Tuning a nanobody against a molybdopterin synthase sulfur carrier

The target was the sulfur carrier subunit of molybdopterin synthase from Chloroflexota, a small protein involved in making the molybdenum cofactor. The site lay along one helix, a shorter helical stretch and the neighboring loops, and the binder was a 119-residue nanobody.

Target sequence: MDDNPQPAERKITMPILRVPTLLKYYLNGQTEVSVRGQTVAETLSDLTQQYPAIQTHLFDSSGKIRRHINLFLNAENIRDLNGLETPVSENDVIKVLPSVTGG

Starting nanobody: QVQLVESGGGLVQPGGSLRLSCAASGSISSFRYVGWYRQAPGEQRESVASMYNSETPSYADSVKGRFTISRDNAKNTVALQMNSLKPEDTAVYYCHAWRSDRVSLLPYWGQGTQVTVSS

Backbone model:
Amino acid sequence: MDDNPQPAERKITMPILRVPTLLKYYLNGQTEVSVRGQTVAETLSDLTQQYPAIQTHLFDSSGKIRRHINLFLNAENIRDLNGLETPVSENDVIKVLPSVTGG
Amino acid sequence: QVQLVESGGGLVQPGGSLRLSCAASGSISSFRYVGWYRQAPGEQRESVASMYNSETPSYADSVKGRFTISRDNAKNTVALQMNSLKPEDTAVYYCHAWRSDRVSLLPYWGQGTQVTVSS
Repeated sequence: MDDNPQPAERKITMPILRVPTLLKYYLNGQTEVSVRGQTVAETLSDLTQQYPAIQTHLFDSSGKIRRHINLFLNAENIRDLNGLETPVSENDVIKVLPSVTGG
Repeated sequence: QVQLVESGGGLVQPGGSLRLSCAASGSISSFRYVGWYRQAPGEQRESVASMYNSETPSYADSVKGRFTISRDNAKNTVALQMNSLKPEDTAVYYCHAWRSDRVSLLPYWGQGTQVTVSS
């Protein structure tokens, strides 16, 4: 008996990337944007192509993510996962959060 | 220093085909991501086709079934085969590549090549 599961159609939802209010200026006033990508690195690459001005606020001139920036995949800091190589699914939220200076 | 240079753009009639090529002046085999983006006048740049290293290519819905991205590490090139071209495909096409590790993202962009689909 074939109880067909949901149609094979894959909902093409894109991960959502959130930034703190201090960075929304570089996203045309938005704090959430849809991004493409299967890893955190891919989603950040897509973000900087949609909104080039944010690039220098996330990465230094050598391409390294800035030390005062923390990236979370849902509730997990990617530092505790695979860093920028951490896999991202279509229902995930990537959060850009400032770190606390001094500790 | 890696540079990406696109070629193969031009003027073509609707229904025609073009093959874009992106040559790297350094080794492209170390890039984990390659892709093609396009930007029409007055519009935001959009992803057209991409491939992450060993994974299946991804395509924008508007080009799916008509465009094919491919990578030739021996020739150090990335290509975009564009078939069944429509006026809506008119844009500047950009080659894009990047590599990453756990903490770094190193993007590279070409200068762009114009594709015009018109009678």

Nothing was measured in a lab: every structure and outcome here was computed. Residues are numbered sequentially along each chain, not by an antibody scheme.

At the start, the nanobody's CDR3 loop made most of the contacts, reaching from target Ala41, Glu42 and Ser45 to the loops around Gly63 and Leu84. Framework residues met target Gln49. Every mutation below was made in the nanobody, on the best design so far.

Trial 1. Leu106Ile changed a CDR3 residue that only grazed target Ser62 and Gly63. The variant's predicted affinity was maintained, and the starting design stayed. Isoleucine still brushed Ser62, and so marginal a contact probably cared little about side-chain branching.

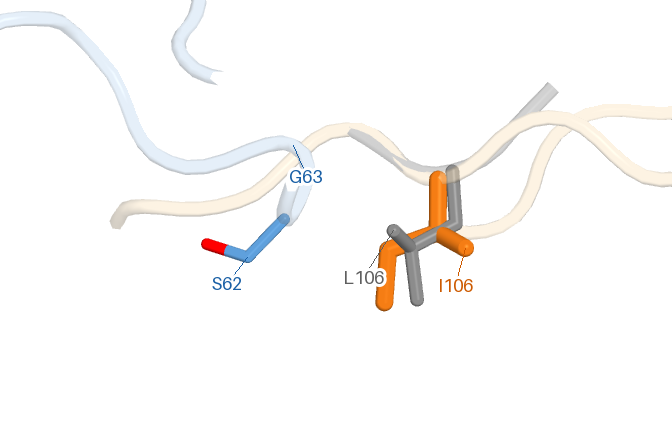
Leu106Ile beside target Ser62 and Gly63, with the old side chain gray, the new one orange and target residues blue. Throughout, dashed lines are the polar contacts of just the one model drawn; the description keeps to bonds found in a majority of the models.

Trial 2. Tyr52Asn in CDR2 came with Ser100Leu, Arg102Tyr and Val103Leu in CDR3. On the target, Tyr52 had rested on Glu42, Ser100 had hydrogen-bonded to Glu85, Arg102 to Arg79, Leu81, Asn82 and Leu84, and Val103 had lain against Lys64. The prediction was a regression from the starting design, and the set was dropped. No reliable binding mode emerged, and no single mutation could be blamed.

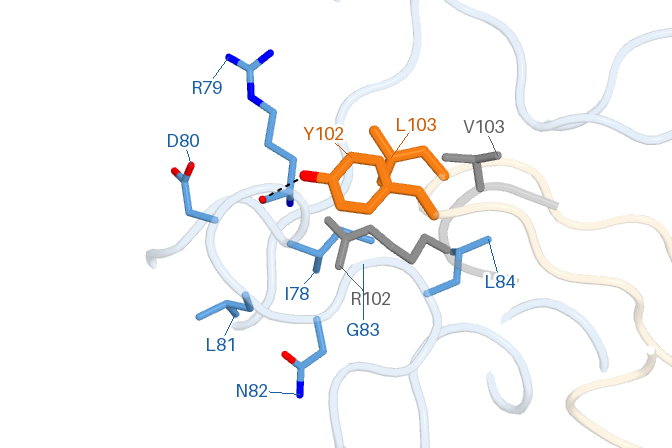
Arg102Tyr and Val103Leu beside target Ile78 through Leu84.

Trial 3. Tyr33Asn in CDR1 joined Asp101Leu, Arg102Ile and Leu106Ile. Only Arg102 had been firmly engaged: Tyr33 had no stable partner, and Asp101 and Leu106 skimmed target loops. Predicted binding worsened, so these were discarded. The complex was too uncertain to read, though losing arginine's hydrogen bonds was a plausible cost.

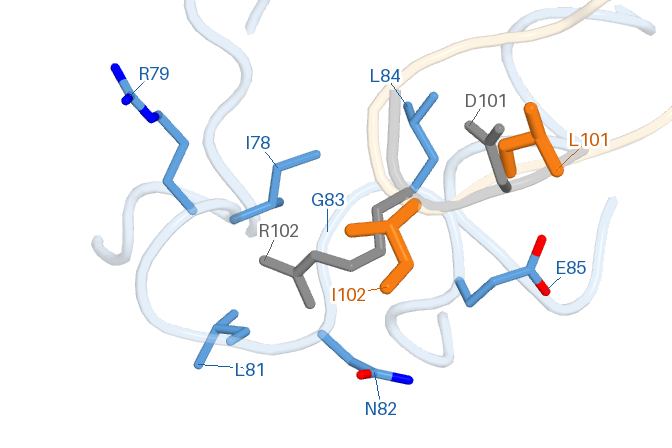
Arg102Ile and Asp101Leu near target Arg79, Asn82, Leu84 and Glu85.

Trial 4. Arg32Lys in CDR1, Trp98Arg, Arg102His and Leu106His came together. Besides the two CDR3 positions already seen, they altered Arg32's salt bridge to target Glu85 and Trp98's seat on target Ala41, Glu42 and Ser45. Predicted affinity decreased, leaving the starting design in place. The variant had no dependable placement. Trading a broad aromatic ring for a flexible charge may have contributed.

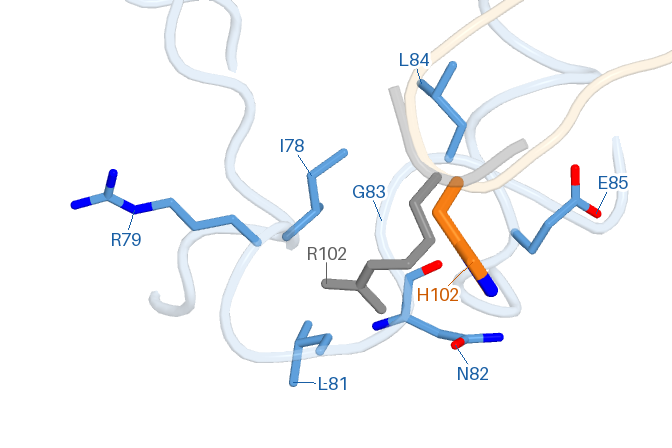
Arg102His near target Arg79, Leu81, Asn82 and Leu84.

Trial 5. Leu105Ile reshaped a CDR3 residue nestled among target Ala41, Leu44, Ser45 and Phe59. The prediction was an improvement, making this the best design so far. Isoleucine kept Ala41, Phe59 and a backbone hydrogen bond to target Gly63, while the nanobody shifted, bringing its Arg32 onto target Glu42. The branched side chain may have seated the loop better in this hydrophobic patch.

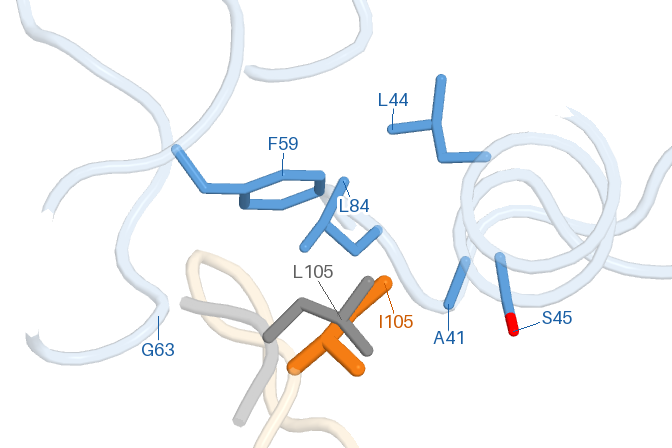
Leu105Ile among target Ala41, Leu44, Ser45 and Phe59.

Trial 6. Pro57Thr replaced a CDR2 proline in glancing contact with target Arg36. Modelled binding worsened, and proline stayed. No trustworthy arrangement was found, and that faint original contact did not explain the loss.

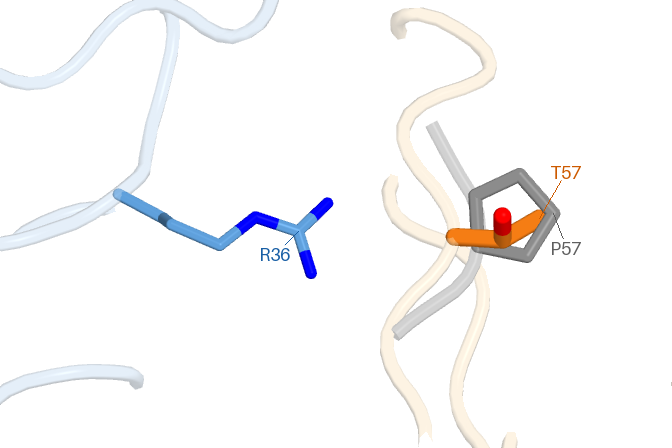
Pro57Thr near target Arg36, with the variant overlaid on the earlier design's pose.

Trial 7. Arg102Thr shortened the side chain that lay over target Asn82 and Gly83 and hydrogen-bonded to the backbone of Arg79 and Leu81. Predicted affinity decreased, so arginine was retained. The complex could not be placed with confidence. Threonine probably lacked the reach to supply those backbone carbonyls with hydrogen bonds.

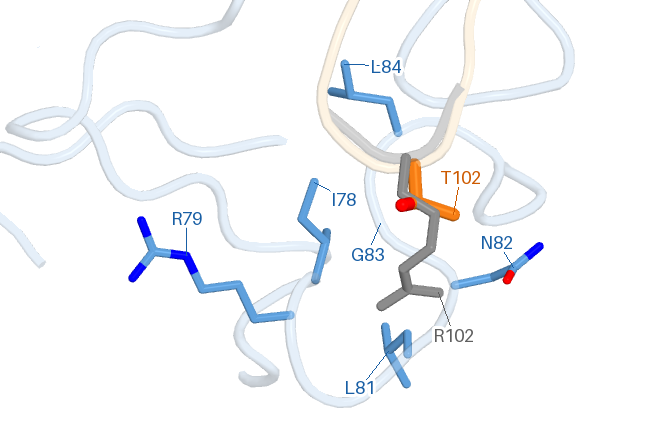
Arg102Thr beside target Arg79, Leu81, Asn82 and Gly83.

Trial 8. Pro107His changed a CDR3 residue with no lasting target contact. It came out as a predicted improvement on the best design so far and was carried forward. Histidine found no steady partner either, although nanobody Glu55 gained a hydrogen bond to target Gln38 and other CDR2 contacts lapsed. The benefit may have been indirect, through loop shape.

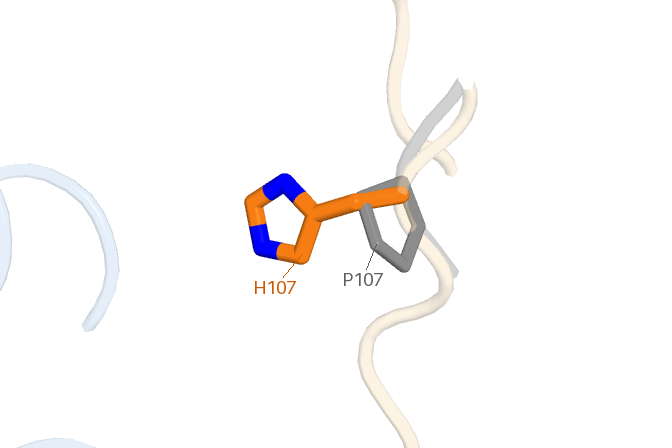
Pro107His, with no target residue close enough to draw.

Trial 9. Arg32Lys was combined with Ser54Asp, Glu55Asp and Pro57Thr in CDR2. Arg32 had formed a salt bridge with target Glu42, and Glu55 had bonded to target Gln38 while sitting near Glu42's like charge. Ser54 and Pro57 had no consistent contacts. Predicted binding improved, and all four were kept.

Lys32 let go, but CDR2 engaged the target's N-terminal loop. Asp54 formed a salt bridge with Arg10, Thr57 made backbone hydrogen bonds with Ala8 and Arg10, and Tyr52 and Thr56 settled against the same stretch. Unlike proline, threonine has a backbone NH to donate, but Pro57Thr alone had fared worse in trial 6, so any benefit apparently depended on its surroundings.

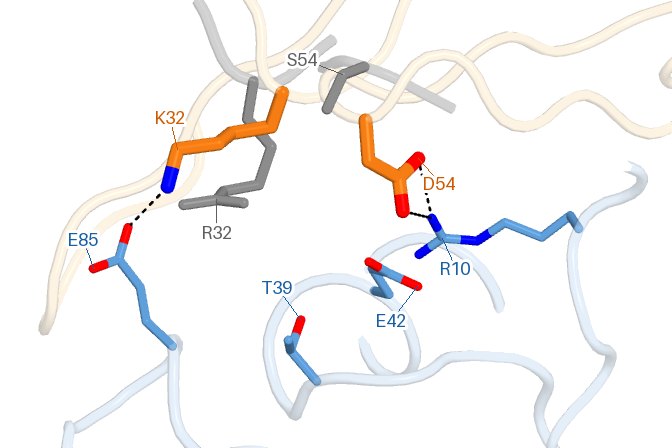
Arg32Lys and Ser54Asp with target Arg10, Thr39, Glu42 and Glu85.

Trial 10. Tyr52Ser removed the ring that rested against target Arg10 and Glu42. Predicted affinity decreased sharply, and tyrosine stayed. Serine held neither residue, and the nanobody's Asp54 and Thr56 also lost their hold on Arg10. The ring probably supported that arginine for its other partners.

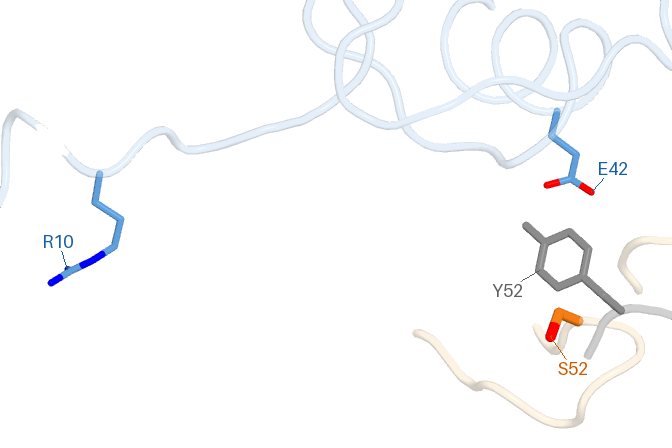
Tyr52Ser beside target Arg10 and Glu42.

Trial 11. Thr56Ile, Thr57Arg, His96Tyr and Asp101Pro were made together. Both threonines had gripped target Ala8 and Arg10, whereas His96 only grazed target Gln49, and Asp101 target Leu84 and Glu85. The prediction was a large regression, and none was kept. With no credible complex to inspect, the suspects included the lost Thr56 hydroxyl, a positive charge near Arg10 and a proline constraining CDR3.

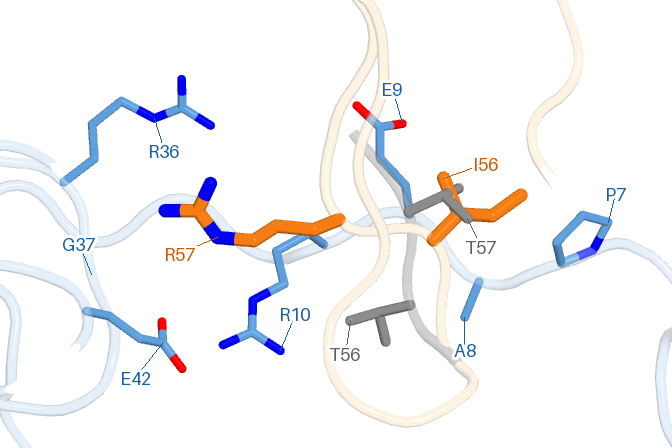
Thr57Arg and Thr56Ile near target Pro7 through Arg10, overlaid on the earlier design's pose.

Trial 12. Asp54Tyr replaced the salt-bridge partner of target Arg10. Predicted binding worsened greatly, so aspartate remained. Tyrosine found no stable contact, and the nanobody's Thr56 and Thr57 both came away from target Ala8. The charge pair seemed to help hold the whole CDR2 patch together.

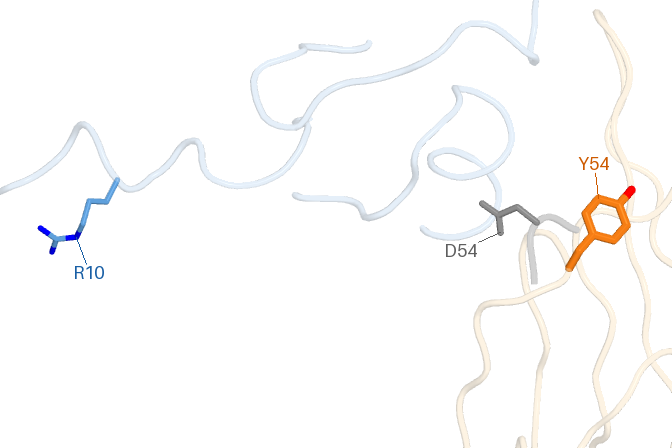
Asp54Tyr beside target Arg10.

Trial 13. Thr56Asp, Thr57Gln, Arg102Ile and Leu106Gln altered the threonines on target Ala8 and Arg10, the arginine on target Arg79 through Leu84, and the peripheral leucine. Predicted affinity decreased steeply, and the set was rejected. Asp56 paired with target Arg36 instead, Gln57 made no steady contact, and Ile102 kept only its backbone bond to Leu84. Nanobody Asp54 lost its salt bridge too. Weakening two patches at once probably outweighed the new charge pair.

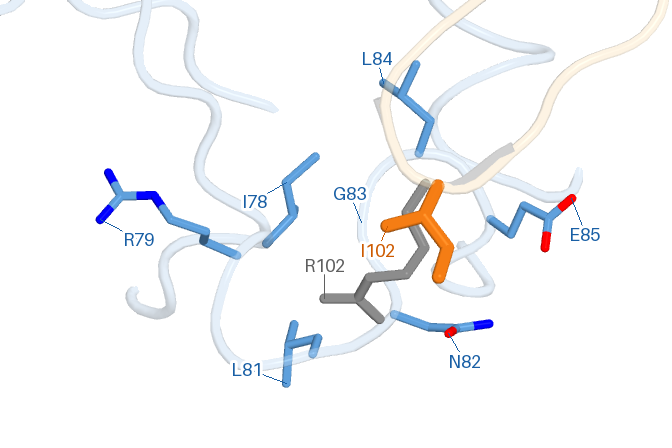
Arg102Ile near target Arg79, Leu81, Asn82 and Leu84.

Trial 14. Thr57Ala trimmed a residue that bonded to target Ala8 and Arg10 through its backbone. The prediction was a regression from the best design so far, which stood. Alanine kept those bonds and even added contact with target Pro7, so the contacts did not explain the result. Threonine's preference for an extended backbone might have mattered.

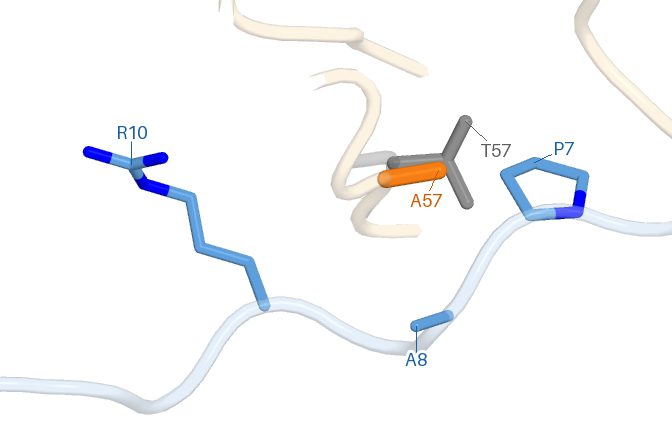
Thr57Ala beside target Pro7, Ala8 and Arg10.

Trial 15. Tyr52Asn put a small amide in place of the ring lying on target Arg10 and Glu42. Computed binding worsened greatly, and the mutation was dropped. As with serine, both contacts vanished, along with the bonds from nanobody Asp54 and Thr56 to Arg10. A polar group evidently could not replace a broad, flat surface.

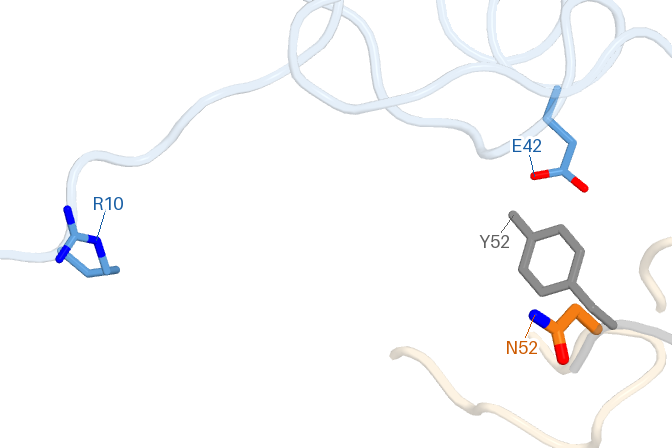
Tyr52Asn beside target Arg10 and Glu42.

Trial 16. Ile105Lys changed the residue now tucked against target Ala41, Phe59 and Leu84. Predicted affinity decreased sharply, so isoleucine stayed. No convincing binding mode remained. Burying a charge in a patch that had accepted leucine and isoleucine was the likely penalty.

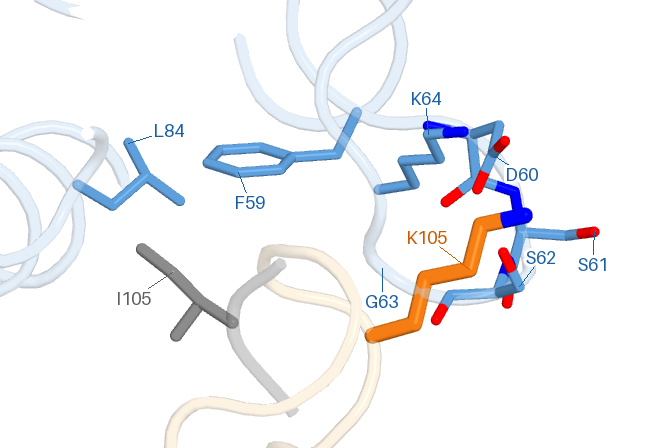
Ile105Lys near target Phe59, Gly63 and Leu84, overlaid on the earlier design's pose.

Trial 17. Tyr52Phe took just the hydroxyl off the ring against target Arg10 and Glu42. The prediction showed essentially no change from the best design so far, which kept its tyrosine. Phenylalanine preserved both contacts. Set beside serine and asparagine, this suggested that the ring mattered and the hydroxyl was dispensable.

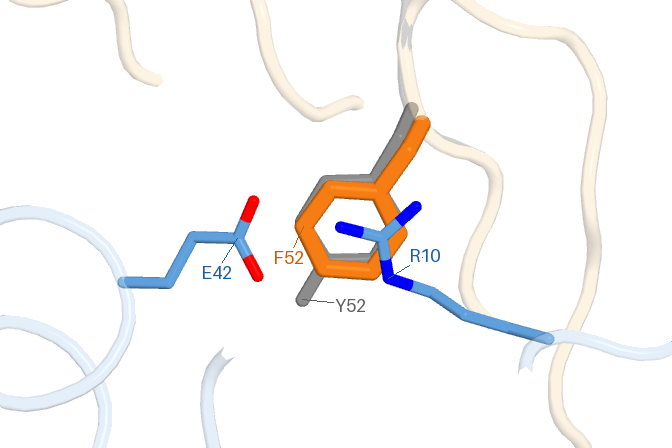
Tyr52Phe beside target Arg10 and Glu42.

Trial 18. Ser104Arg enlarged a CDR3 residue that lightly touched target Gly63, Lys64 and Leu84. Predicted binding held steady, and serine was retained. Arginine lay against Gly63 and Lys64 but brought its positive charge near the lysine's, so extra contact and repulsion may have cancelled.

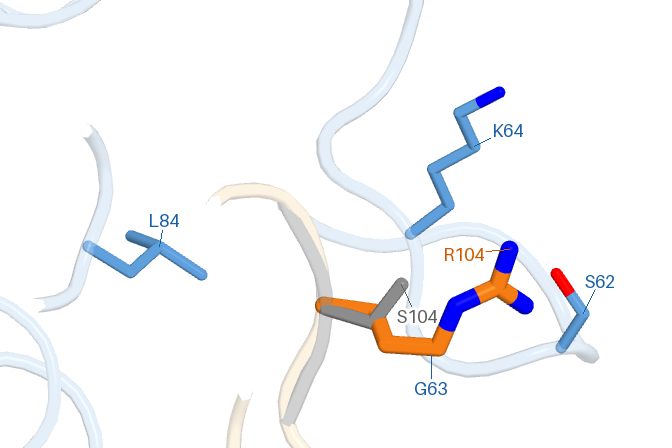
Ser104Arg beside target Ser62, Gly63, Lys64 and Leu84.

The best design overall came from trial 9 and carried Arg32Lys, Ser54Asp, Glu55Asp, Pro57Thr, Leu105Ile and Pro107His. It was predicted to bind far better than the starting nanobody, with a confidently modelled interface.

Final nanobody: QVQLVESGGGLVQPGGSLRLSCAASGSISSFKYVGWYRQAPGEQRESVASMYNDDTTSYADSVKGRFTISRDNAKNTVALQMNSLKPEDTAVYYCHAWRSDRVSILHYWGQGTQVTVSS

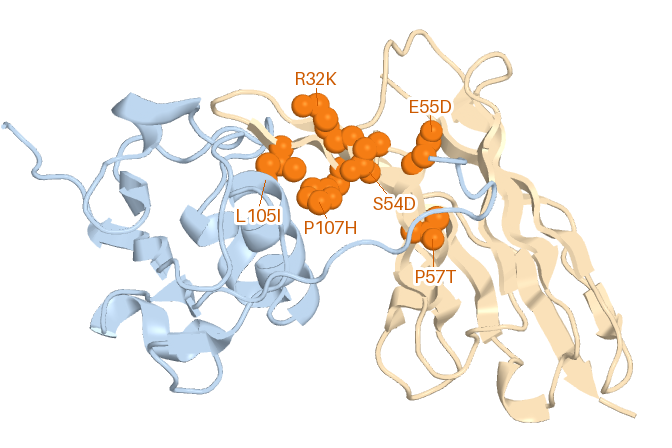
The final complex, with the target pale blue, the nanobody pale orange and side chains that differ from the start as orange spheres.

What did this target want? In CDR3, the predictions favored a hydrophobic residue at 105, isoleucine over leucine, against target Ala41, Phe59 and Leu84. They also favored arginine at 102, long enough to reach the backbone of target Arg79 and Leu81. Nanobody Trp98 covered the helix, Val103 paired its backbone with target Ile65, and Tyr37 and Trp109 rested on target Gln49, though none of these was tested alone.

In CDR2, the predictions favored surrounding target Arg10 with an aromatic ring at 52, aspartate at 54 and threonines at 56 and 57, although position 56 was never changed by itself. Nanobody Lys64 added a salt bridge to target Glu9. Histidine was preferred to proline at 107, and positions 104 and 106 each tolerated the one substitution tried alone.

The changes to avoid, by these predictions, were a small polar residue at 52, a bulky neutral one at 54, alanine at 57, a short side chain at 102 and a positive charge at 105.